Designing a nanobody against a bacterial DUF1653 domain-containing protein

The target is a bacterial DUF1653 domain-containing protein, with the sequence MHLPPGRYKHFKGNYYQVIGVAKHSETEEPLVVYRSEKDNSLWVRPLAMFTEQVEVNNQLISRFTYLGQDNLSEGI

The starting nanobody, numbered sequentially along its chain, is QVQLQESGGGLEQAGDSLRLSCAASGLTEYIYNDGWFRQAPGKEREFVAYINAVSGSTYYTNSVKGRFTISRDNAKNTVYLQMNSLKPEDTAVYYCARPPVGKPATNAADYAYWGQGTQVTVSS

A model of the two together, with the target as the first chain:
């Protein structure tokens, strides 16, 4: 099960690089491993939550919006 | 390449029920969610229902809430649309589609894979 690699925008506006999807060693739950572009911190989140839609201002948007594999470049 | 095949369309009376199926075949590299759209004569294709492939969370356009149910068959990689209490306004070609993860569920322009459509006609 593959998540598209590359840059994502969180619905609150911050940007992240998805490193991959790992399994929790005890539960085997798939977890997205991603890095904040703001401070380089490393985060995990369940794949189910990472891929969810959220409701903002009566509009349904992605919690994380895929921007492509353009790592640090903005201008493609 | 992913291929989608709808089935189950037909002619129904108002108040009747109908179940559409969408079977997926072919290789997919990435996680895709499942969606149903419809296009009535002279109108643009509109969002009907969506299911998240990972969580199972569902979303519906307002005009079908409480009447339509989207579901998945885990064993067959098949998605269904159960349509109850059909109305003449539900008359349309129904398309299943697969949006890539990270795209809005309701925007048809973001969907990469589409079926060929199945006609649903509801007479009063």
């Amino acid at each position: 099960m593959h998540l598209p690699p590359g840059r994502y925008k969180h619905f609150k506006g911050n940007y992240y690089q998805v490193i991959g999807v790992a399994k929790h060693s005890e539960t085997e739950e798939p977890l997205v491993v991603y890095r904040s572009e703001k401070d380089n911190s490393l985060w995990v989140r369940p794949l189910a939550m990472f891929t969810e839609q959220v409701e903002v201002n009566n509009q349904l948007i992605s919690r994380f919006t895929y921007l492509g594999q353009d790592n640090l470049s903005e201008g493609i | 390449q992913v291929q989608l095949q709808e089935s189950g369309g037909g002619l129904e009376q108002a108040g009747d029920s109908l179940r559409l199926s969408c079977a997926a075949s072919g290789l997919t590299e990435y996680i895709y969610n499942d969606g149903w759209f419809r296009q009535a004569p002279g109108k643009e294709r509109e969002f009907v229902a969506y299911i998240n492939a990972v969580s199972g969370s569902t979303y519906y356009t307002n005009s079908v809430k409480g009447r339509f149910t989207i579901s998945r068959d885990n064993a067959k990689n098949t998605v269904y649309l159960q349509m109850n209490s059909l109305k003449p306004e539900d008359t349309a070609v129904y398309y299943c589609a697969r949006p890539p993860v990270g795209k809005p569920a309701t925007n048809a322009a973001d969907y990469a894979y589409w079926g060929q459509g199945t006609q649903v006609t509801v007479s009063s």

Every structure described here, and every gain, loss or neutral effect, is a computational estimate rather than a measurement.

What happens when the nanobody's CDR3 takes Pro104→Val and Ala105→Asn together? The candidate is a poorer predicted binder than the starting design. Neither can be placed reliably on the target, so contacts offer no explanation, and the start remains the current lead.

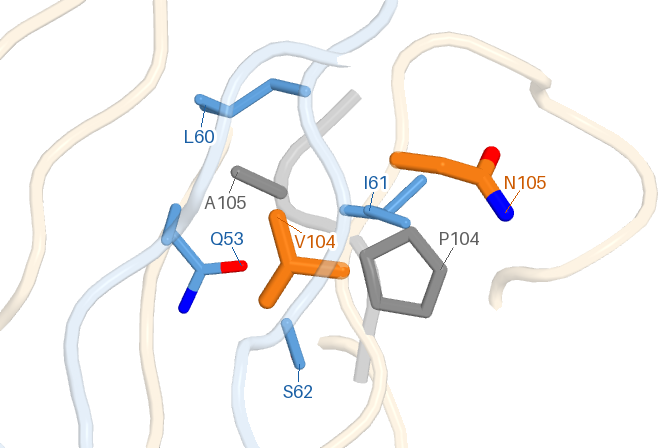
Pro104→Val and Ala105→Asn near target Gln53, Leu60, Ile61 and Ser62, with old side chains gray, new ones orange and target residues blue. The close-ups each come from a single predicted structure, whose polar contacts are dashed; the description keeps to bonds found in a majority of the models.

How does Val54→Leu in CDR2 fare? Predicted binding is about the same. The longer leucine rests against target Met1, Leu47 and Ala48, a nonpolar patch suited to it, but the start has no dependable placement for comparison. Val54 stays.

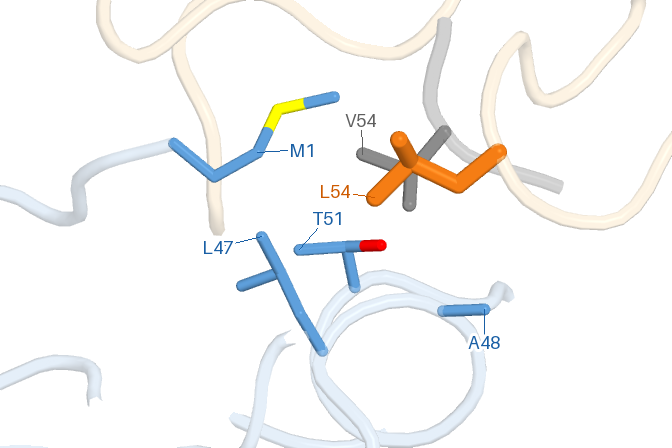
Val54→Leu with target Met1, Leu47, Ala48 and Thr51.

What does Ile31→Tyr do in CDR1? This change is computed to be roughly neutral. The nanobody's placement is uncertain with either residue, and the current lead is unchanged.

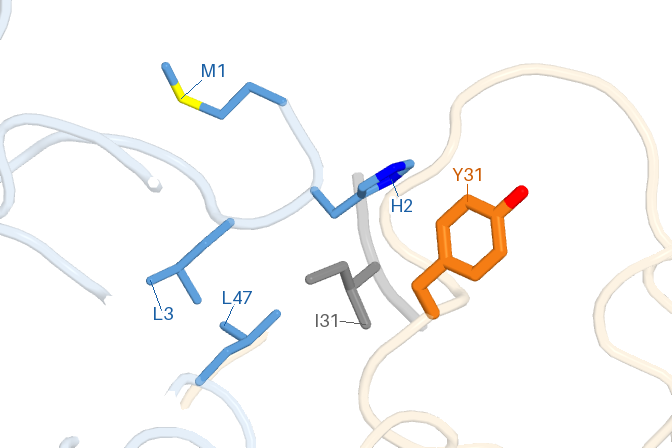
Ile31→Tyr with target Met1, His2, Leu3 and Leu47.

What is the effect of Pro100→Leu in CDR3? It is predicted to boost binding. The nanobody now settles into a defined position, with Leu100 against target Pro4 and Tyr66. Those rings offer a good surface for a branched hydrophobic side chain, and removing proline may also let the loop adjust. This candidate becomes the current lead.

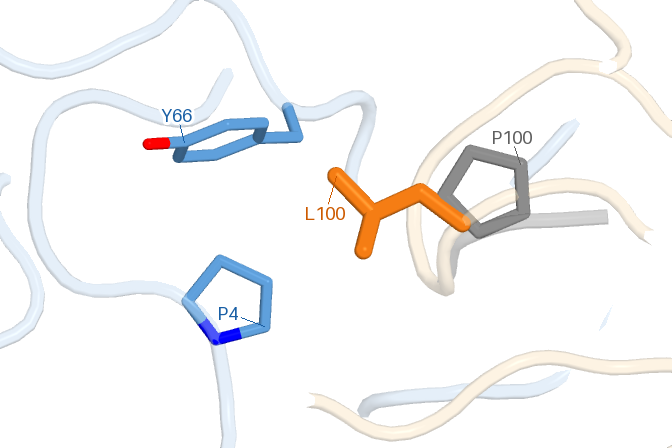
Pro100→Leu with target Pro4 and Tyr66.

How do Tyr30→Leu in CDR1 and Ser57→Gly in CDR2 perform together? The result is a large predicted loss. In the current lead, Tyr30 lies against target His2, Pro4 and Pro5, while Ser57 hydrogen-bonds to target Glu52. The candidate gives up both the ring and the hydroxyl, and its placement becomes uncertain. Either change could be responsible, and neither is kept.

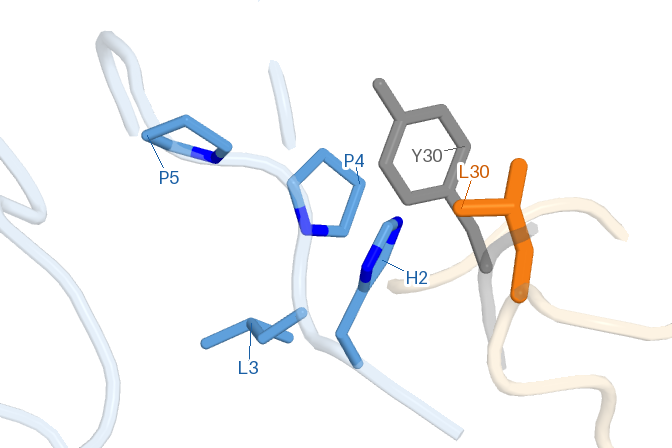
Tyr30→Leu with target His2, Leu3, Pro4 and Pro5.

What about Tyr59→Thr in CDR2 with Val101→Ile in CDR3? This is a much poorer predicted binder. Tyr59 normally hydrogen-bonds to target Glu52 and the backbone of target Gln53, and leans on Gln53 and Leu60. Val101 meets target Leu3, Pro4 and Thr51. Threonine may be too short, or isoleucine too bulky, but the candidate has no reliable position from which to judge. Both changes are dropped.

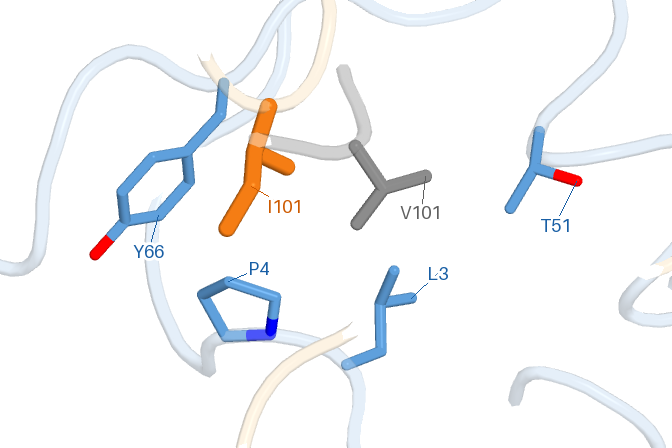
Val101→Ile with target Leu3, Pro4, Thr51 and Tyr66.

How does Tyr59→Trp compare with the current lead? It is computed to be favorable. Tryptophan keeps the contact with target Gln53 and Leu60, although the tyrosine's hydrogen bonds disappear, as does the bond from nanobody Asn52 to target Thr51. A broad ring therefore seems to matter more here than a hydroxyl. Trp59 is carried forward.

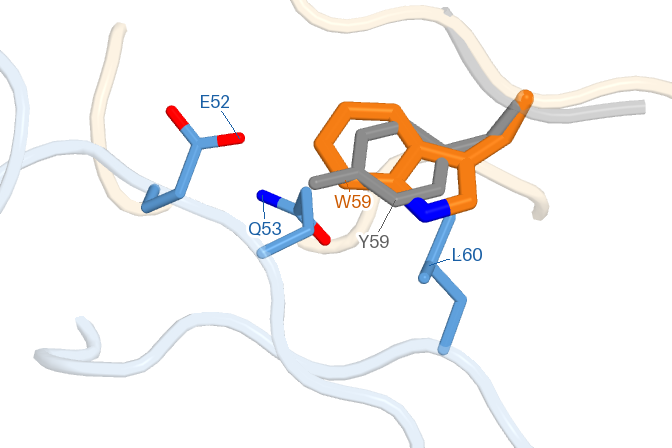
Tyr59→Trp with target Glu52, Gln53 and Leu60.

What comes of combining Ile31→Tyr, Ala53→Trp in CDR2 and Pro104→Ser? Together they are predicted to diminish binding sharply. Ile31 touches target Met1 and His2 and pairs with the His2 backbone, whereas Tyr31 holds no lasting contact here. Position 53 has none before or after. Ser104 trades proline's glancing touch on target Ser62 for a hydrogen bond to the target Leu60 backbone. Neighboring CDR1 residues gain contacts, but nanobody Tyr30 loses target Pro5, Leu100 loses target Pro4, and Tyr50 loses its bond to target Gln53. The interface appears to have shifted, and the set is discarded.

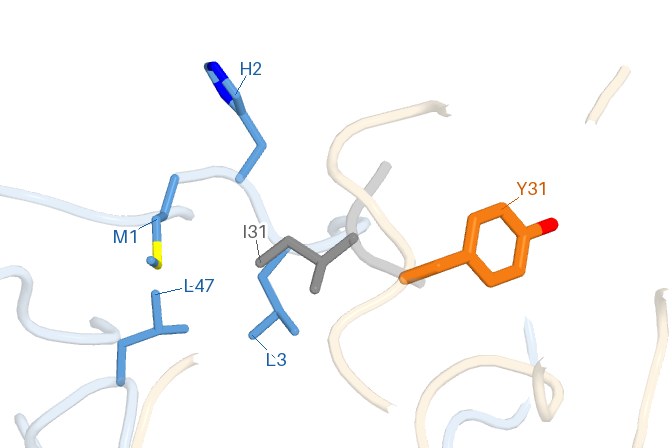
Ile31→Tyr with target Met1, His2, Leu3 and Leu47.

And if Ile31→Tyr and Pro104→Ser come with Pro99→Ala in CDR3 instead? That combination is a predicted gain. Tyr31 keeps isoleucine's contacts, reaches target Leu3 and Leu47, and hydrogen-bonds to the target Met1 backbone. Ser104 only grazes target Gln53 and Leu60, and position 99 has no lasting contact as either residue. Nanobody Asn52 regains its bond to target Thr51, though Tyr50 and Lys103 lose bonds to the target. Ala99 might help indirectly through loop shape, but no change is isolated. All three enter the current lead.

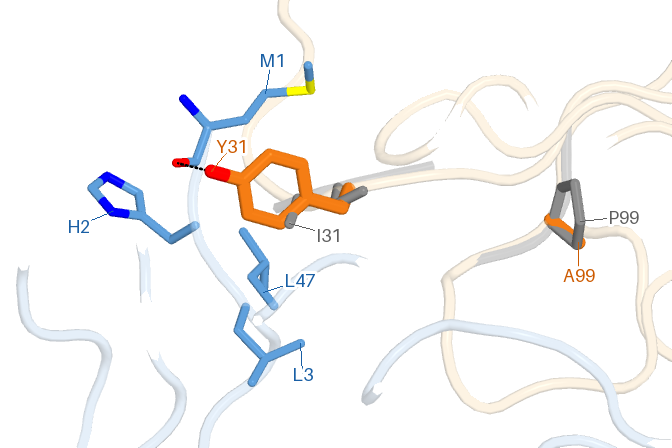
Ile31→Tyr and Pro99→Ala with target Met1, His2, Leu3 and Leu47.

What follows from Tyr31→Glu, Leu100→Asp and Val101→Ile? The trio is computed to be unfavorable. Glu31 keeps target Met1, Leu47 and the backbone pairing with His2, but loses tyrosine's other contacts. Asp100 lets go of target Pro4 and Tyr66, while Ile101 stays on target Thr51 and exchanges Pro4 for Leu3. Placing acids against largely nonpolar surfaces is a plausible cause. The current lead stands.

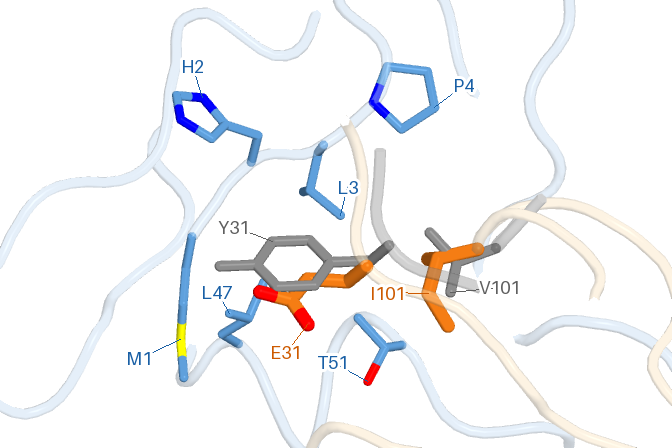
Tyr31→Glu and Val101→Ile with target Met1, His2, Leu3, Pro4, Leu47 and Thr51.

How does Gly102→Ser in CDR3 turn out? The candidate is a poorer predicted binder. Serine preserves glycine's backbone hydrogen bond with target Tyr66, touches target Tyr8 and Thr65, and bonds to the target Phe64 backbone. Nanobody Tyr30 does lose target Pro5, but the contacts do not readily explain the result. The loop may need glycine's small size or backbone freedom, and Gly102 stays.

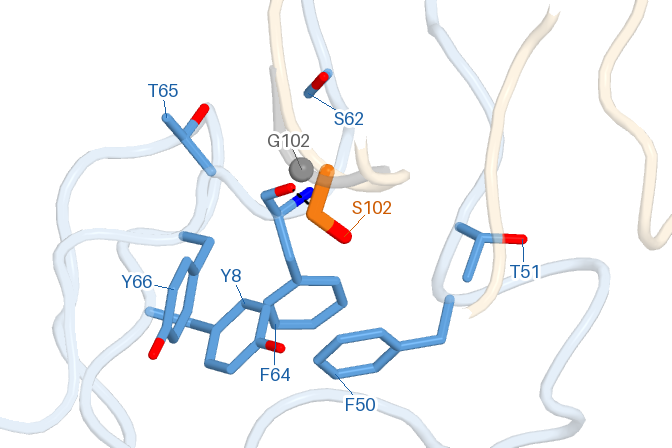
Gly102→Ser with target Tyr8, Phe50, Thr51, Ser62, Phe64, Thr65 and Tyr66.

What do Tyr30→Asp, Tyr31→Phe and Ser57→Pro do together? They are computed to be strongly unfavorable. The candidate loses its defined position on the target. Aspartate is a poor substitute for a ring lying along target His2 to Pro5, phenylalanine lacks Tyr31's hydroxyl, and proline cannot supply Ser57's bond to target Glu52. Their separate effects are unknown, and none is retained.

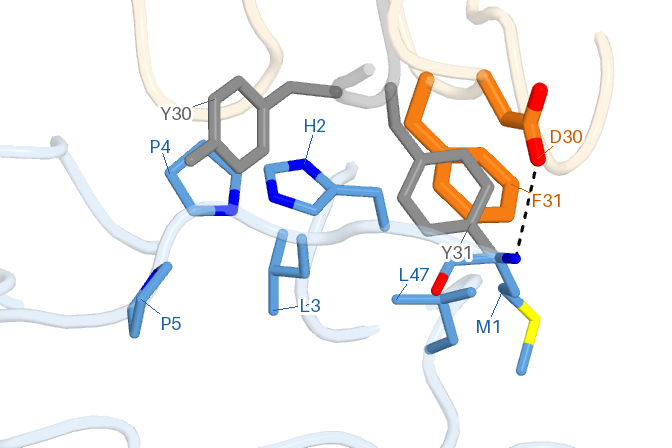
Tyr30→Asp and Tyr31→Phe with target Met1, His2, Leu3, Pro4, Pro5 and Leu47.

What is the result of Tyr50→Phe and Ala53→Trp, both in CDR2? The pair makes a better predicted binder. Phe50 keeps tyrosine's contact with target Gln53 and adds Leu60, while Trp53 reaches target Met1, which alanine does not. The added nonpolar contact may outweigh the losses in CDR1, where both tyrosines leave target Leu3 and Tyr31 loses its bond to Met1. Trp53 also appears in an earlier unfavorable set, so its effect may depend on the surrounding changes. This candidate becomes the current lead.

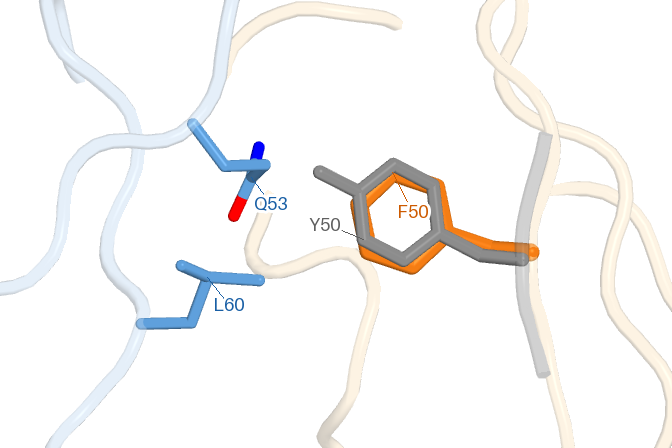
Tyr50→Phe with target Gln53 and Leu60.

How does the nanobody respond to Tyr30→Val with Trp59→Arg? Predicted binding falls steeply. Val30 keeps target His2 and Pro4 but misses Pro5, and Arg59 still touches target Leu60, now with a flexible, charged side chain. Nanobody Tyr31 and Tyr32 gain contacts, but Val54 loses target Thr51 and Leu100 loses target Pro4. Removing the aromatic rings probably loosens the fit, though the blame cannot be divided. Neither change is kept.

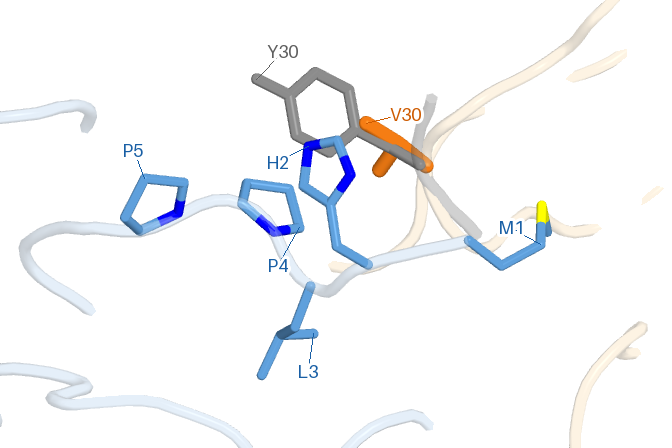
Tyr30→Val with target Met1, His2, Leu3, Pro4 and Pro5.

What if Tyr31→Ile restores the original residue? Predicted binding hardly moves. Isoleucine covers target Met1, His2 and Leu47 as tyrosine does, adds Leu3, and keeps the backbone pairing with His2. Contacts around target Gln53 and Leu60 reshuffle. Either large hydrophobic residue seems to serve, which suggests that Tyr31 alone does not account for the earlier gain. The current lead keeps Tyr31.

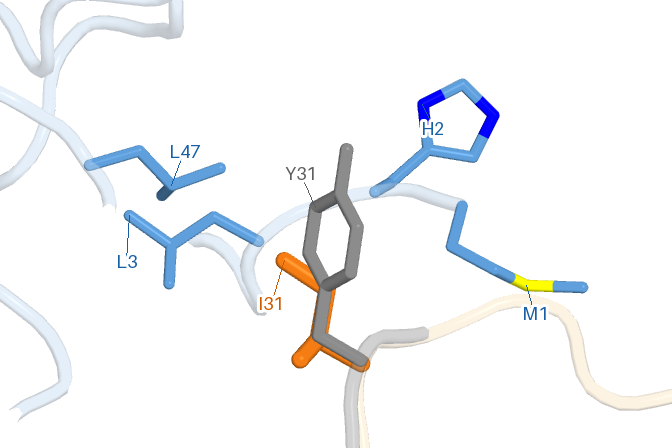
Tyr31→Ile with target Met1, His2, Leu3 and Leu47.

What does Leu100→Asp do by itself? It brings a large predicted loss. Aspartate fails to hold leucine's contacts with target Pro4 and Tyr66, and nanobody Val101 and Tyr30 slip from target Pro4 and Pro5, respectively. A short, charged side chain appears ill suited to this nonpolar site, so Leu100 stays.

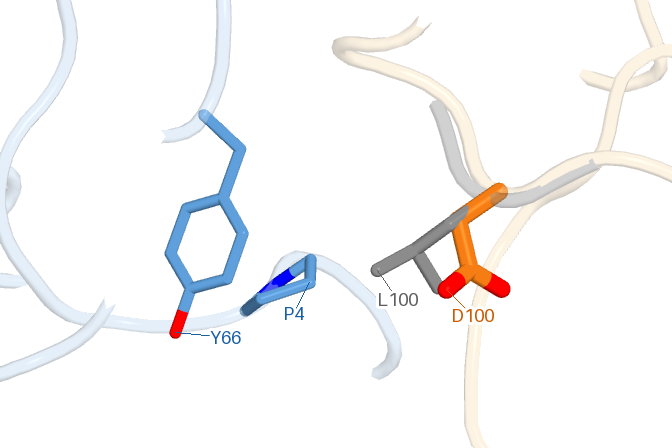
Leu100→Asp with target Pro4 and Tyr66.

The best design overall carries Ile31→Tyr, Tyr50→Phe, Ala53→Trp, Tyr59→Trp, Pro99→Ala, Pro100→Leu and Pro104→Ser. It is a far better predicted binder than the start, with a confidently modelled interface, and its sequence is QVQLQESGGGLEQAGDSLRLSCAASGLTEYYYNDGWFRQAPGKEREFVAFINWVSGSTWYTNSVKGRFTISRDNAKNTVYLQMNSLKPEDTAVYYCARALVGKSATNAADYAYWGQGTQVTVSS

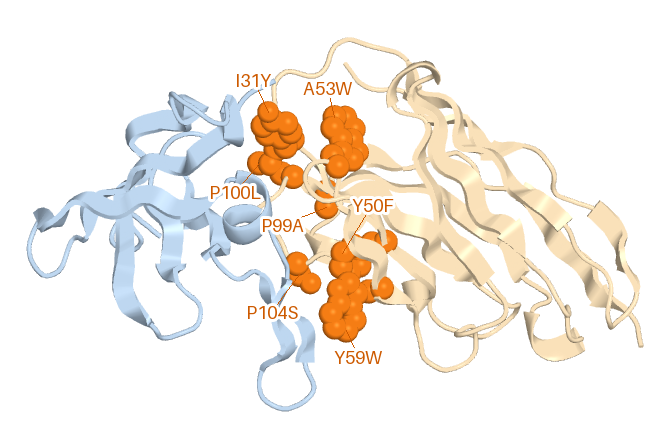
The final complex, with the target pale blue, the nanobody pale orange and side chains that differ from the start as orange spheres.

The predictions favor a nanobody that covers the target's N-terminal residues and nearby nonpolar surfaces. The clearest preferences come from single changes: leucine at 100 against target Pro4 and Tyr66, tryptophan at 59 against target Leu60, and glycine at 102 pairing with the target Tyr66 backbone. Position 31 accepts tyrosine or isoleucine over target Met1, His2 and Leu47.

Evidence from combined changes, which is less certain, favors Tyr30 along target His2, Pro4 and Pro5, Phe50 by target Gln53 and Leu60, Trp53 on target Met1, Val101 by target Pro4 and Thr51, and Ser57 bonding to target Glu52. Nanobody Val54 adds nonpolar contact with target Leu47 and Ala48, while Asn52 and Ser55 supply hydrogen bonds to target Thr51 and Glu52, respectively.

The predictions disfavor aspartate at 100, serine at 102, and combinations that remove the aromatic ring at 30 or 59. They reward well-placed hydrophobic side chains more consistently than extra hydrogen bonds.